# Mutations in a nanobody designed against a bacterial BolA family protein

The target was a bacterial BolA family transcriptional regulator, represented by an 83-residue sequence that may be a single domain. The site combined a helical face, a neighbouring strand and the loop leading into that strand. All outcomes and structures below were computed, so they represent a model's expectation of binding rather than measurements.

Target sequence: METKLREAFQPTRLVIENVSGRHAGHASSPGTGESHFNALVVSEHFQGKSRVLRHRMVYEVLAEEIAGPIHALSLTLLAPGED

Starting nanobody: QVQLVESVGGLVQPGDSLRLSCAASGPSADEVTIAWFRQVPGKEREFVSHINIIGLTKYADSVEGRFTISRDSAKRTVYLQMNTLAPEDTAAYYCAATWVIFIKELFEGQYASWGQGTLVTVSS

In silico complex, binder last:
Amino acid sequence: METKLREAFQPTRLVIENVSGRHAGHASSPGTGESHFNALVVSEHFQGKSRVLRHRMVYEVLAEEIAGPIHALSLTLLAPGED
Amino acid sequence: QVQLVESVGGLVQPGDSLRLSCAASGPSADEVTIAWFRQVPGKEREFVSHINIIGLTKYADSVEGRFTISRDSAKRTVYLQMNTLAPEDTAAYYCAATWVIFIKELFEGQYASWGQGTLVTVSS
Repeated sequence: METKLREAFQPTRLVIENVSGRHAGHASSPGTGESHFNALVVSEHFQGKSRVLRHRMVYEVLAEEIAGPIHALSLTLLAPGED
Repeated sequence: QVQLVESVGGLVQPGDSLRLSCAASGPSADEVTIAWFRQVPGKEREFVSHINIIGLTKYADSVEGRFTISRDSAKRTVYLQMNTLAPEDTAAYYCAATWVIFIKELFEGQYASWGQGTLVTVSS
């Protein structure tokens, strides 16, 4: 996940938090601990782009992860100067 | 702090259709995943459907093919079109909101905001 985001967006700021442990007791069958993430991405690629388009850009980059192990992903997607 | 208001439900007969709406307001109301849950008295809430900010949808197996979730971003409203209703669809229907974009398994504890619920009764 991190490598793909860095390659796609060259972020000026990238923070990924694994929060899978906060969901203890849910019926996540894999039990991998890599299913729930928060991500902050600050990138010039988001400049002038709507929130919907920014989210779609990230979805396309992370399509394999979303189809695979990720159950929940929270995104904060900003242009420089919006943070 | 997203606020959610469901439409009035109703009493219908088996085979009928009904459309529920969930109006969202407040900061970031257009950035949230909206889900529908339902609850039969004496049972836990069960997931029905969700739609996220980019329009990706998910349905419980029990409603797939009969229910359709959609979003009108201009009106900040999510709709649940319920077709081919059966008595087992009788429940209180709740809309709920979360800032999480991709949810394959939806637990009610992940939702920060909830509507007051609306009753749908399918009589025999």

Residues are numbered sequentially along each chain, without an antibody numbering scheme. Initially, the nanobody's CDR2 rested on the target helix bearing Val52, His55, Arg56 and Tyr59, while Glu31 in CDR1 formed a salt bridge with target Arg51. CDR3 paired its backbone with target His71 and Leu73. Each mutant was compared with the parent sequence, the best design at that point.

## I53A

The I53A mutation was predicted to be harmless. In CDR2, Ile53 had packed against target Val52 and His55, whereas alanine only grazed Val52. Binder Ile101 also lost its backbone hydrogen bond to target Leu73. The packing at position 53 therefore seemed dispensable here, although the parent kept isoleucine.

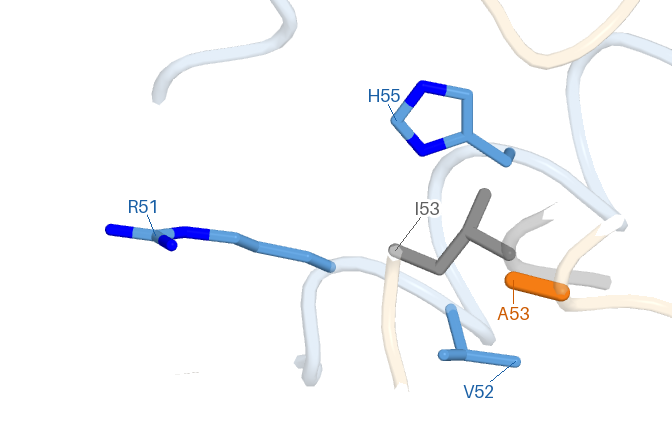
I53A beside target Arg51, Val52 and His55, with the old side chain gray, the new one orange and target residues blue. Each close-up shows one of several predicted models, with close polar atoms joined by dashes; the discussion ignores those that don't recur across predictions.

## F102D

F102D underperformed in silico and was discarded. Phe102, in CDR3, had lain against target Tyr59, Ile66 and Leu73, and the mutant could not be placed reliably. A charged carboxylate is costly to bury and probably suited this hydrophobic patch poorly.

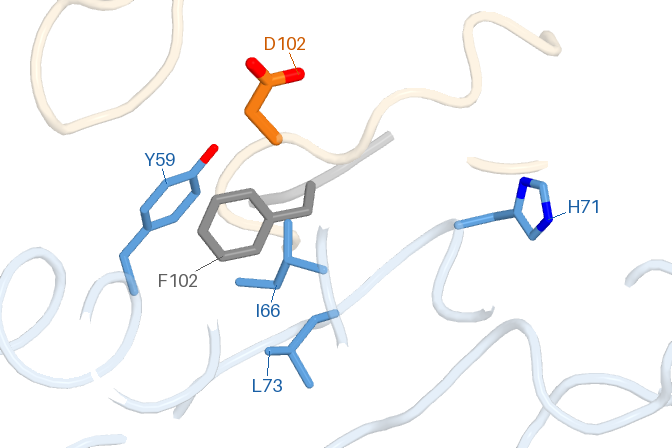
F102D with target Tyr59, Ile66, His71 and Leu73.

## E105N

With E105N, the ranking hardly moved and the parent stayed. Glu105 in CDR3 had packed on target His71, while the shorter asparagine only brushed His71 and His36. A negative charge appeared unnecessary here.

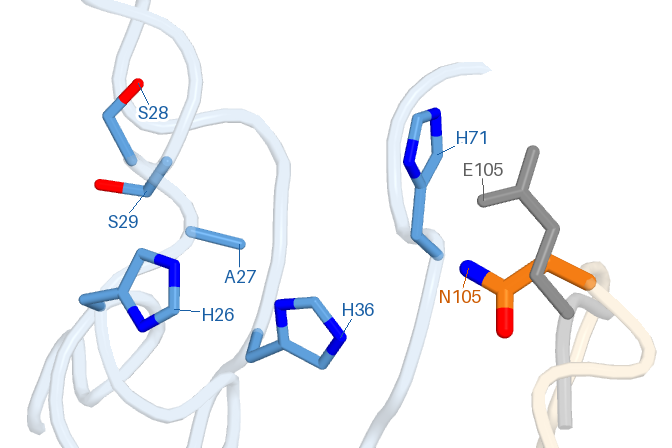
E105N near target His26, His36 and His71.

## V100I

V100I was predicted to strengthen binding and became the parent sequence. Both valine and isoleucine packed on Ala72 in the target strand. The extra carbon may have covered this small side chain more fully, although the contacts revealed no new partner.

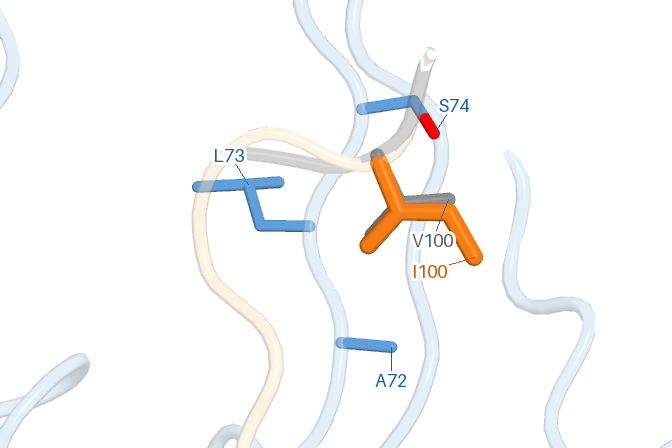
V100I against target Ala72, Leu73 and Ser74.

## I101F

I101F also outperformed its parent in silico and was carried forward. Ile101 had packed on target His55, whereas phenylalanine reached His55, Tyr59, Leu73 and Leu75 and kept the backbone bond to Leu73. The ring plausibly filled the hydrophobic space between helix and strand. Its neighbours adjusted: binder Phe102 exchanged target Tyr59 and Leu73 for Ile70, and binder Ile100 left target Ala72.

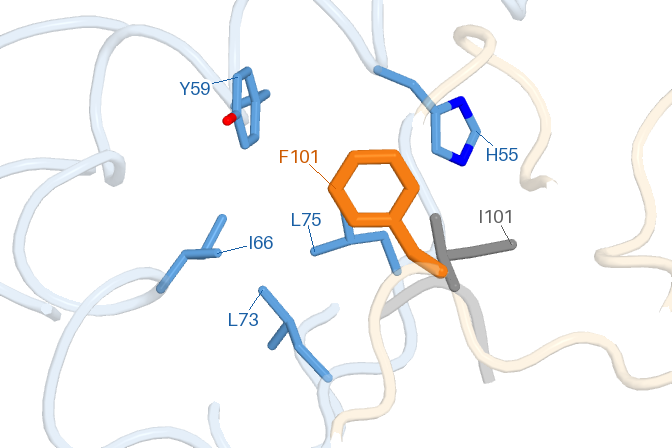
I101F among target His55, Tyr59, Leu73 and Leu75.

## W99R+E105S

The W99R+E105S mutant was more likely to bind, by the model, and became the new parent. Position 99 in CDR3 made only marginal contact with target Ser74 as either residue. Glu105 had by then been hydrogen bonded to target His36, while serine lightly touched target Ser28 and His71. Binder Ile100 regained target Ala72. These modest shifts did not clearly explain the gain or assign it to either mutation.

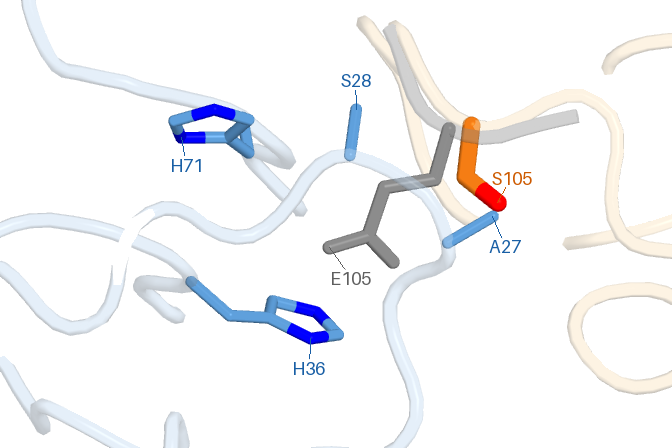
E105S near target Ser28, His36 and His71.

## F101L

F101L ranked worse, so phenylalanine was retained. Leucine preserved the backbone bond and the packing on target His55 and Leu75, but lost side-chain contact with Tyr59 and Leu73. Binder Phe102 moved back onto those residues, apparently without compensating. As with isoleucine, an aliphatic side chain seemed to fill this space less well than a phenyl ring.

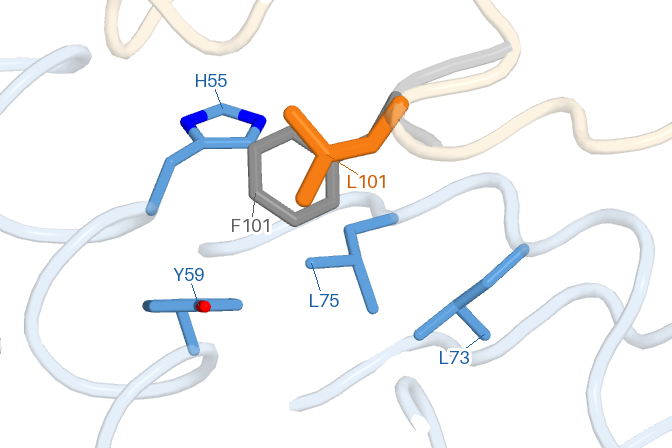
F101L among target His55, Tyr59, Leu73 and Leu75.

## F102L

F102L was predicted to be very harmful and was dropped. Phe102 had packed on target Ile66 and Ile70 and bonded to the Leu73 backbone, but the mutant yielded no trustworthy binding mode. Hydrophobicity alone seemed insufficient here, though the cause remained unclear.

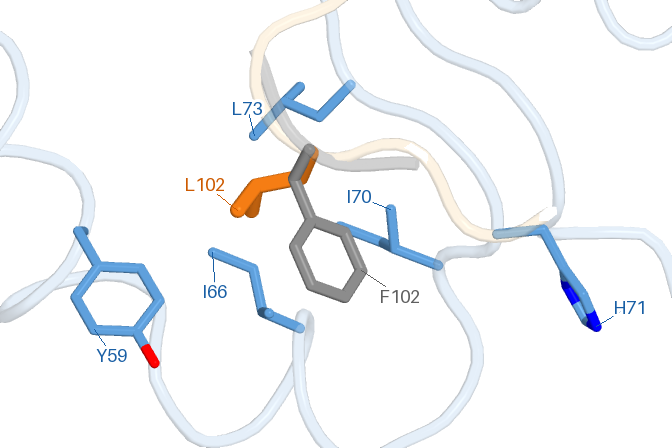
F102L, laid onto the parent's pose, with target Ile66, Ile70 and Leu73.

## I100Y+F101W+S105A

The triple mutant I100Y+F101W+S105A ranked far worse and was set aside. In the parent, Ile100 covered target Ala72, Phe101 lay between helix and strand, and Ser105 skimmed target His71. No dependable pose emerged for the mutant. The larger rings may have crowded the strand, but their effects could not be separated from the loss of the serine hydroxyl.

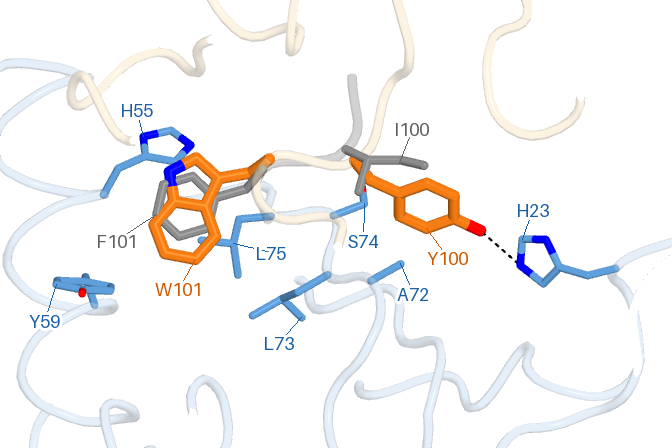
I100Y and F101W with target His55, Tyr59, Ala72 and Leu75.

## I100L

I100L made no appreciable difference in silico, and isoleucine stayed. Leucine kept the contact with target Ala72 and added Ser74, while binder Phe102 gained target His71. Position 100 appeared to accept either isomer, and the added contacts brought no evident benefit.

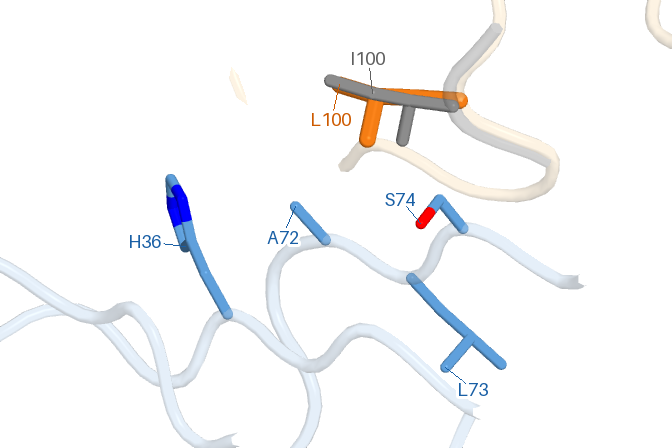
I100L beside target His36, Ala72 and Ser74.

## D30E+E31W+F102V

D30E+E31W+F102V was predicted to strengthen binding greatly and replaced the parent. In CDR1, position 30 had no persistent target contact before or after, and Trp31 gave up the salt bridge to target Arg51 without finding a stable partner. Val102 only grazed target His71 and Ala72, abandoning the phenylalanine's packing on Ile66 and Ile70 and its backbone bond to Leu73.

Meanwhile, binder Ile103 settled onto target Tyr59 and Ile66, and binder Ile100 reached target His36. The smaller, β-branched valine may have let CDR3 reseat with Ile103 on the hydrophobic patch, but no mutant tested F102V alone.

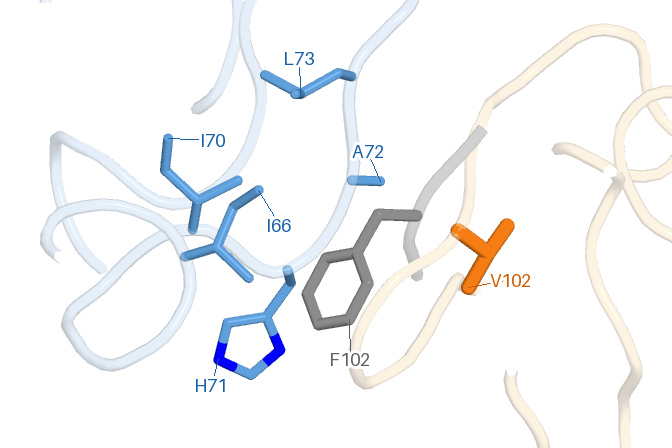
F102V with target Ile66, Ile70, His71, Ala72 and Leu73.

## S28M+A29L+I54W

By the model, S28M+A29L+I54W was much less likely to bind, and it was rejected. Binder Ser28 had made a backbone hydrogen bond to target Arg51, with Ala29 just touching that residue, while Ile54 packed on target His55, Arg56 and Tyr59. The mutant's placement was uncertain. Every mutation added bulk near the helix, so crowding was plausible, although none could be singled out.

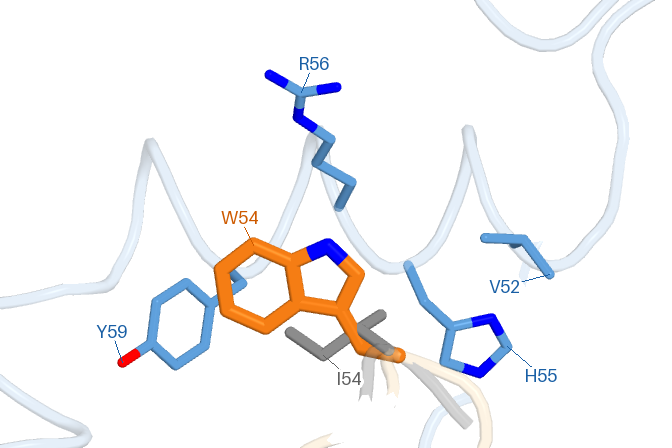
I54W against target Val52, His55, Arg56 and Tyr59.

## L56F

L56F was predicted to weaken binding, leaving the parent unchanged. Both side chains at this CDR2 position packed on target Tyr59, but binder Ile103 lost its own contact with that tyrosine in the mutant. The larger ring may have competed with CDR3 for the same surface.

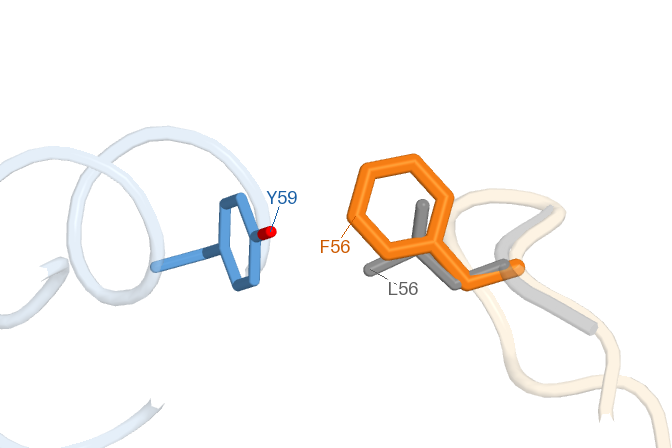
L56F beside target Tyr59.

## V102A

V102A underperformed severely in silico and was not kept. Although valine had scarcely touched the target, alanine packed on target Ile66 and restored the backbone bond to Leu73. However, binder Ile103 lost target Tyr59 and Ile66, and binder Phe101 lost its packing on target Leu73. Valine thus seemed to matter through the way it positioned its neighbours.

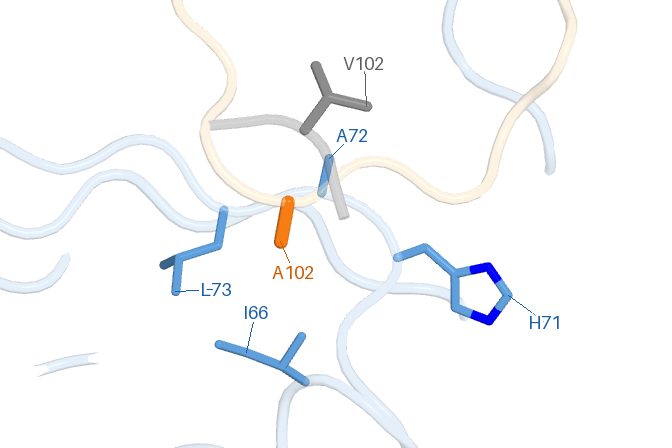
V102A with target Ile66, His71, Ala72 and Leu73.

## I53L+L56P

The I53L+L56P pair was predicted to be strongly harmful and was discarded. Leu53 retained isoleucine's contacts with target Arg51, Val52 and His55, but Pro56 hardly reached target Tyr59. CDR3 also shifted, with Ile100, Phe101 and Ile103 losing their packing on target His36, Leu73 and Tyr59, respectively. Proline, which constrains the backbone, was the likelier cause, although it was not tested alone.

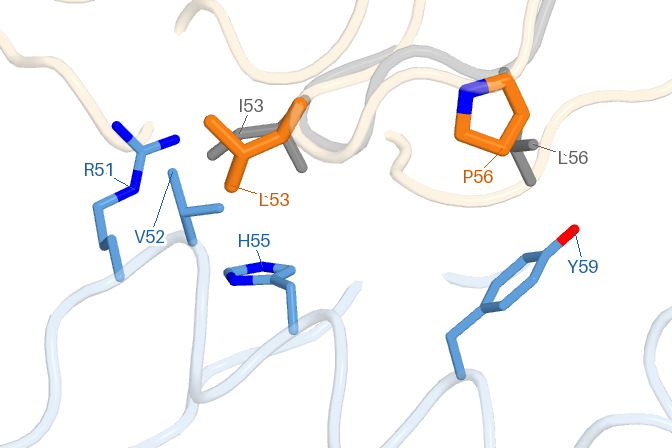
I53L and L56P along target Arg51, Val52, His55 and Tyr59.

## F101H

F101H ranked far below the parent, which was retained. Phenylalanine had been surrounded by target His55, Tyr59, Leu73 and Leu75, and with histidine no convincing complex was obtained. The smaller, polar ring was probably a poor match for this largely nonpolar space.

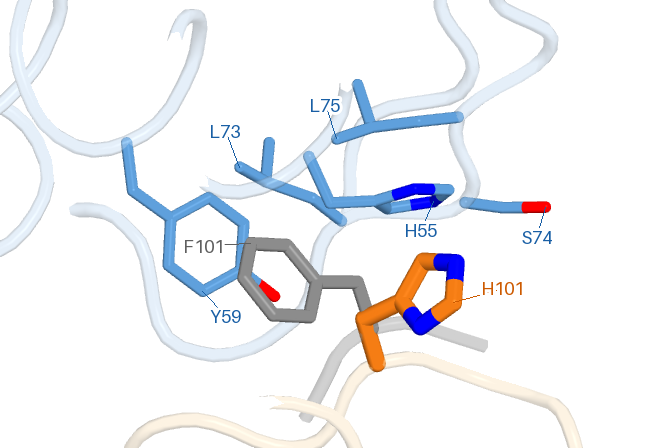
F101H among target His55, Tyr59, Leu73 and Leu75.

## S105A

S105A was predicted to weaken binding sharply, so serine stayed. In this parent, Ser105 hydrogen bonded to target His71, and removing its hydroxyl left the pose unresolved. Since glutamate and asparagine had been tolerated earlier, the position seemed to need a side chain capable of hydrogen bonding.

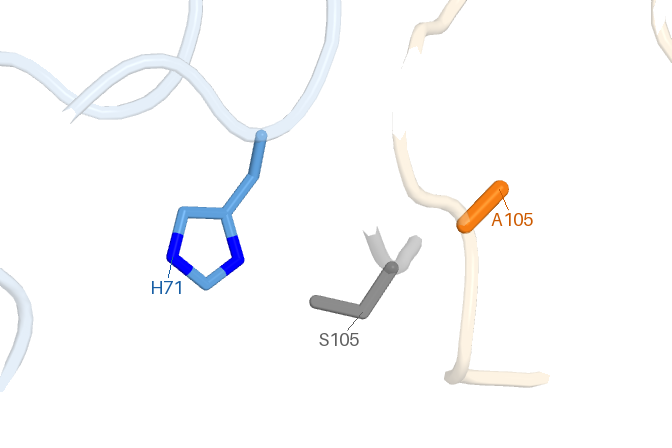
S105A, laid onto the parent's pose, beside target His71.

## I53V+L56F+F107A

I53V+L56F+F107A underperformed by a wide margin in silico and was rejected. Val53 kept target His55 but lost Arg51 and Val52, Phe56 remained on target Tyr59, and position 107 in CDR3 had no lasting target contact as either residue. Binder Ile100 and Gln110 lost target His36 and His23, respectively. L56F had been unfavourable alone and probably contributed, while the shares of the other mutations were unknown.

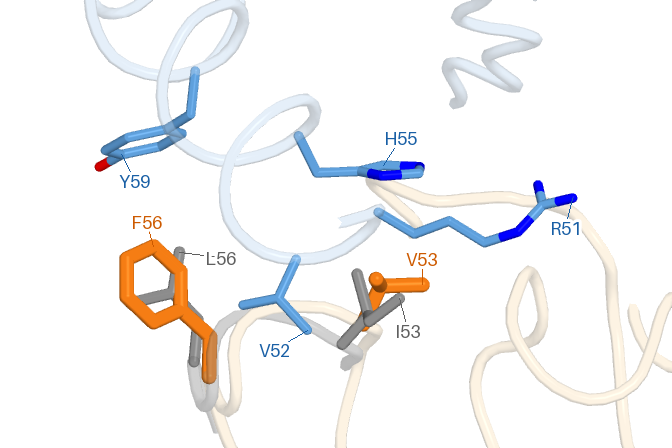
I53V and L56F along target Arg51, Val52, His55 and Tyr59.

## The resulting design

The best design overall was the D30E+E31W+F102V mutant, which also carried W99R, V100I, I101F and E105S. It ranked far better than the starting nanobody, and its interface was predicted with confidence.

Final sequence: QVQLVESVGGLVQPGDSLRLSCAASGPSAEWVTIAWFRQVPGKEREFVSHINIIGLTKYADSVEGRFTISRDSAKRTVYLQMNTLAPEDTAAYYCAATRIFVIKSLFEGQYASWGQGTLVTVSS

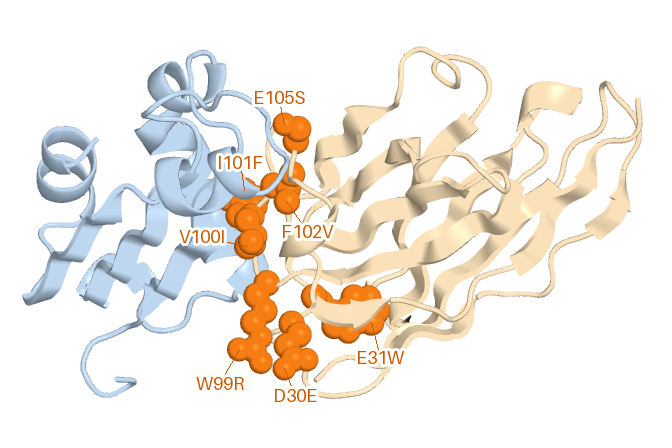
The final complex, with the target pale blue, the binder pale orange and side chains that differ from the start as orange spheres.

## What the predictions favoured

The predictions favoured a hydrophobic CDR3 core paired, backbone to backbone, with target His71 and Leu73. Binder position 101 was best served by phenylalanine, lying among target His55, Tyr59, Leu73 and Leu75. Position 100 suited isoleucine or leucine. Valine at 102 accompanied the best arrangement, in which binder Ile103 covered target Tyr59 and Ile66.

Around this core, the model favoured a hydrogen-bonding side chain at 105, with serine engaging target His71. Binder Lys104 also bonded to the backbone of target Gly68 and His71, and binder Gln110 to target His23, though neither was varied. The aliphatic Ile53, Ile54 and Leu56 of CDR2 covered the target helix, and the best design managed without the salt bridge to target Arg51.

The predictions argued against histidine or leucine at 101, aspartate, leucine or alanine at 102, alanine at 105 and phenylalanine at 56. Proline at 56 and bulkier residues at 28, 29, 54, 100 and 101 were suspect, but were tested only in combinations. A residue's own contacts were an incomplete guide, and the favoured design kept Phe101 and Ile103 seated together on the target.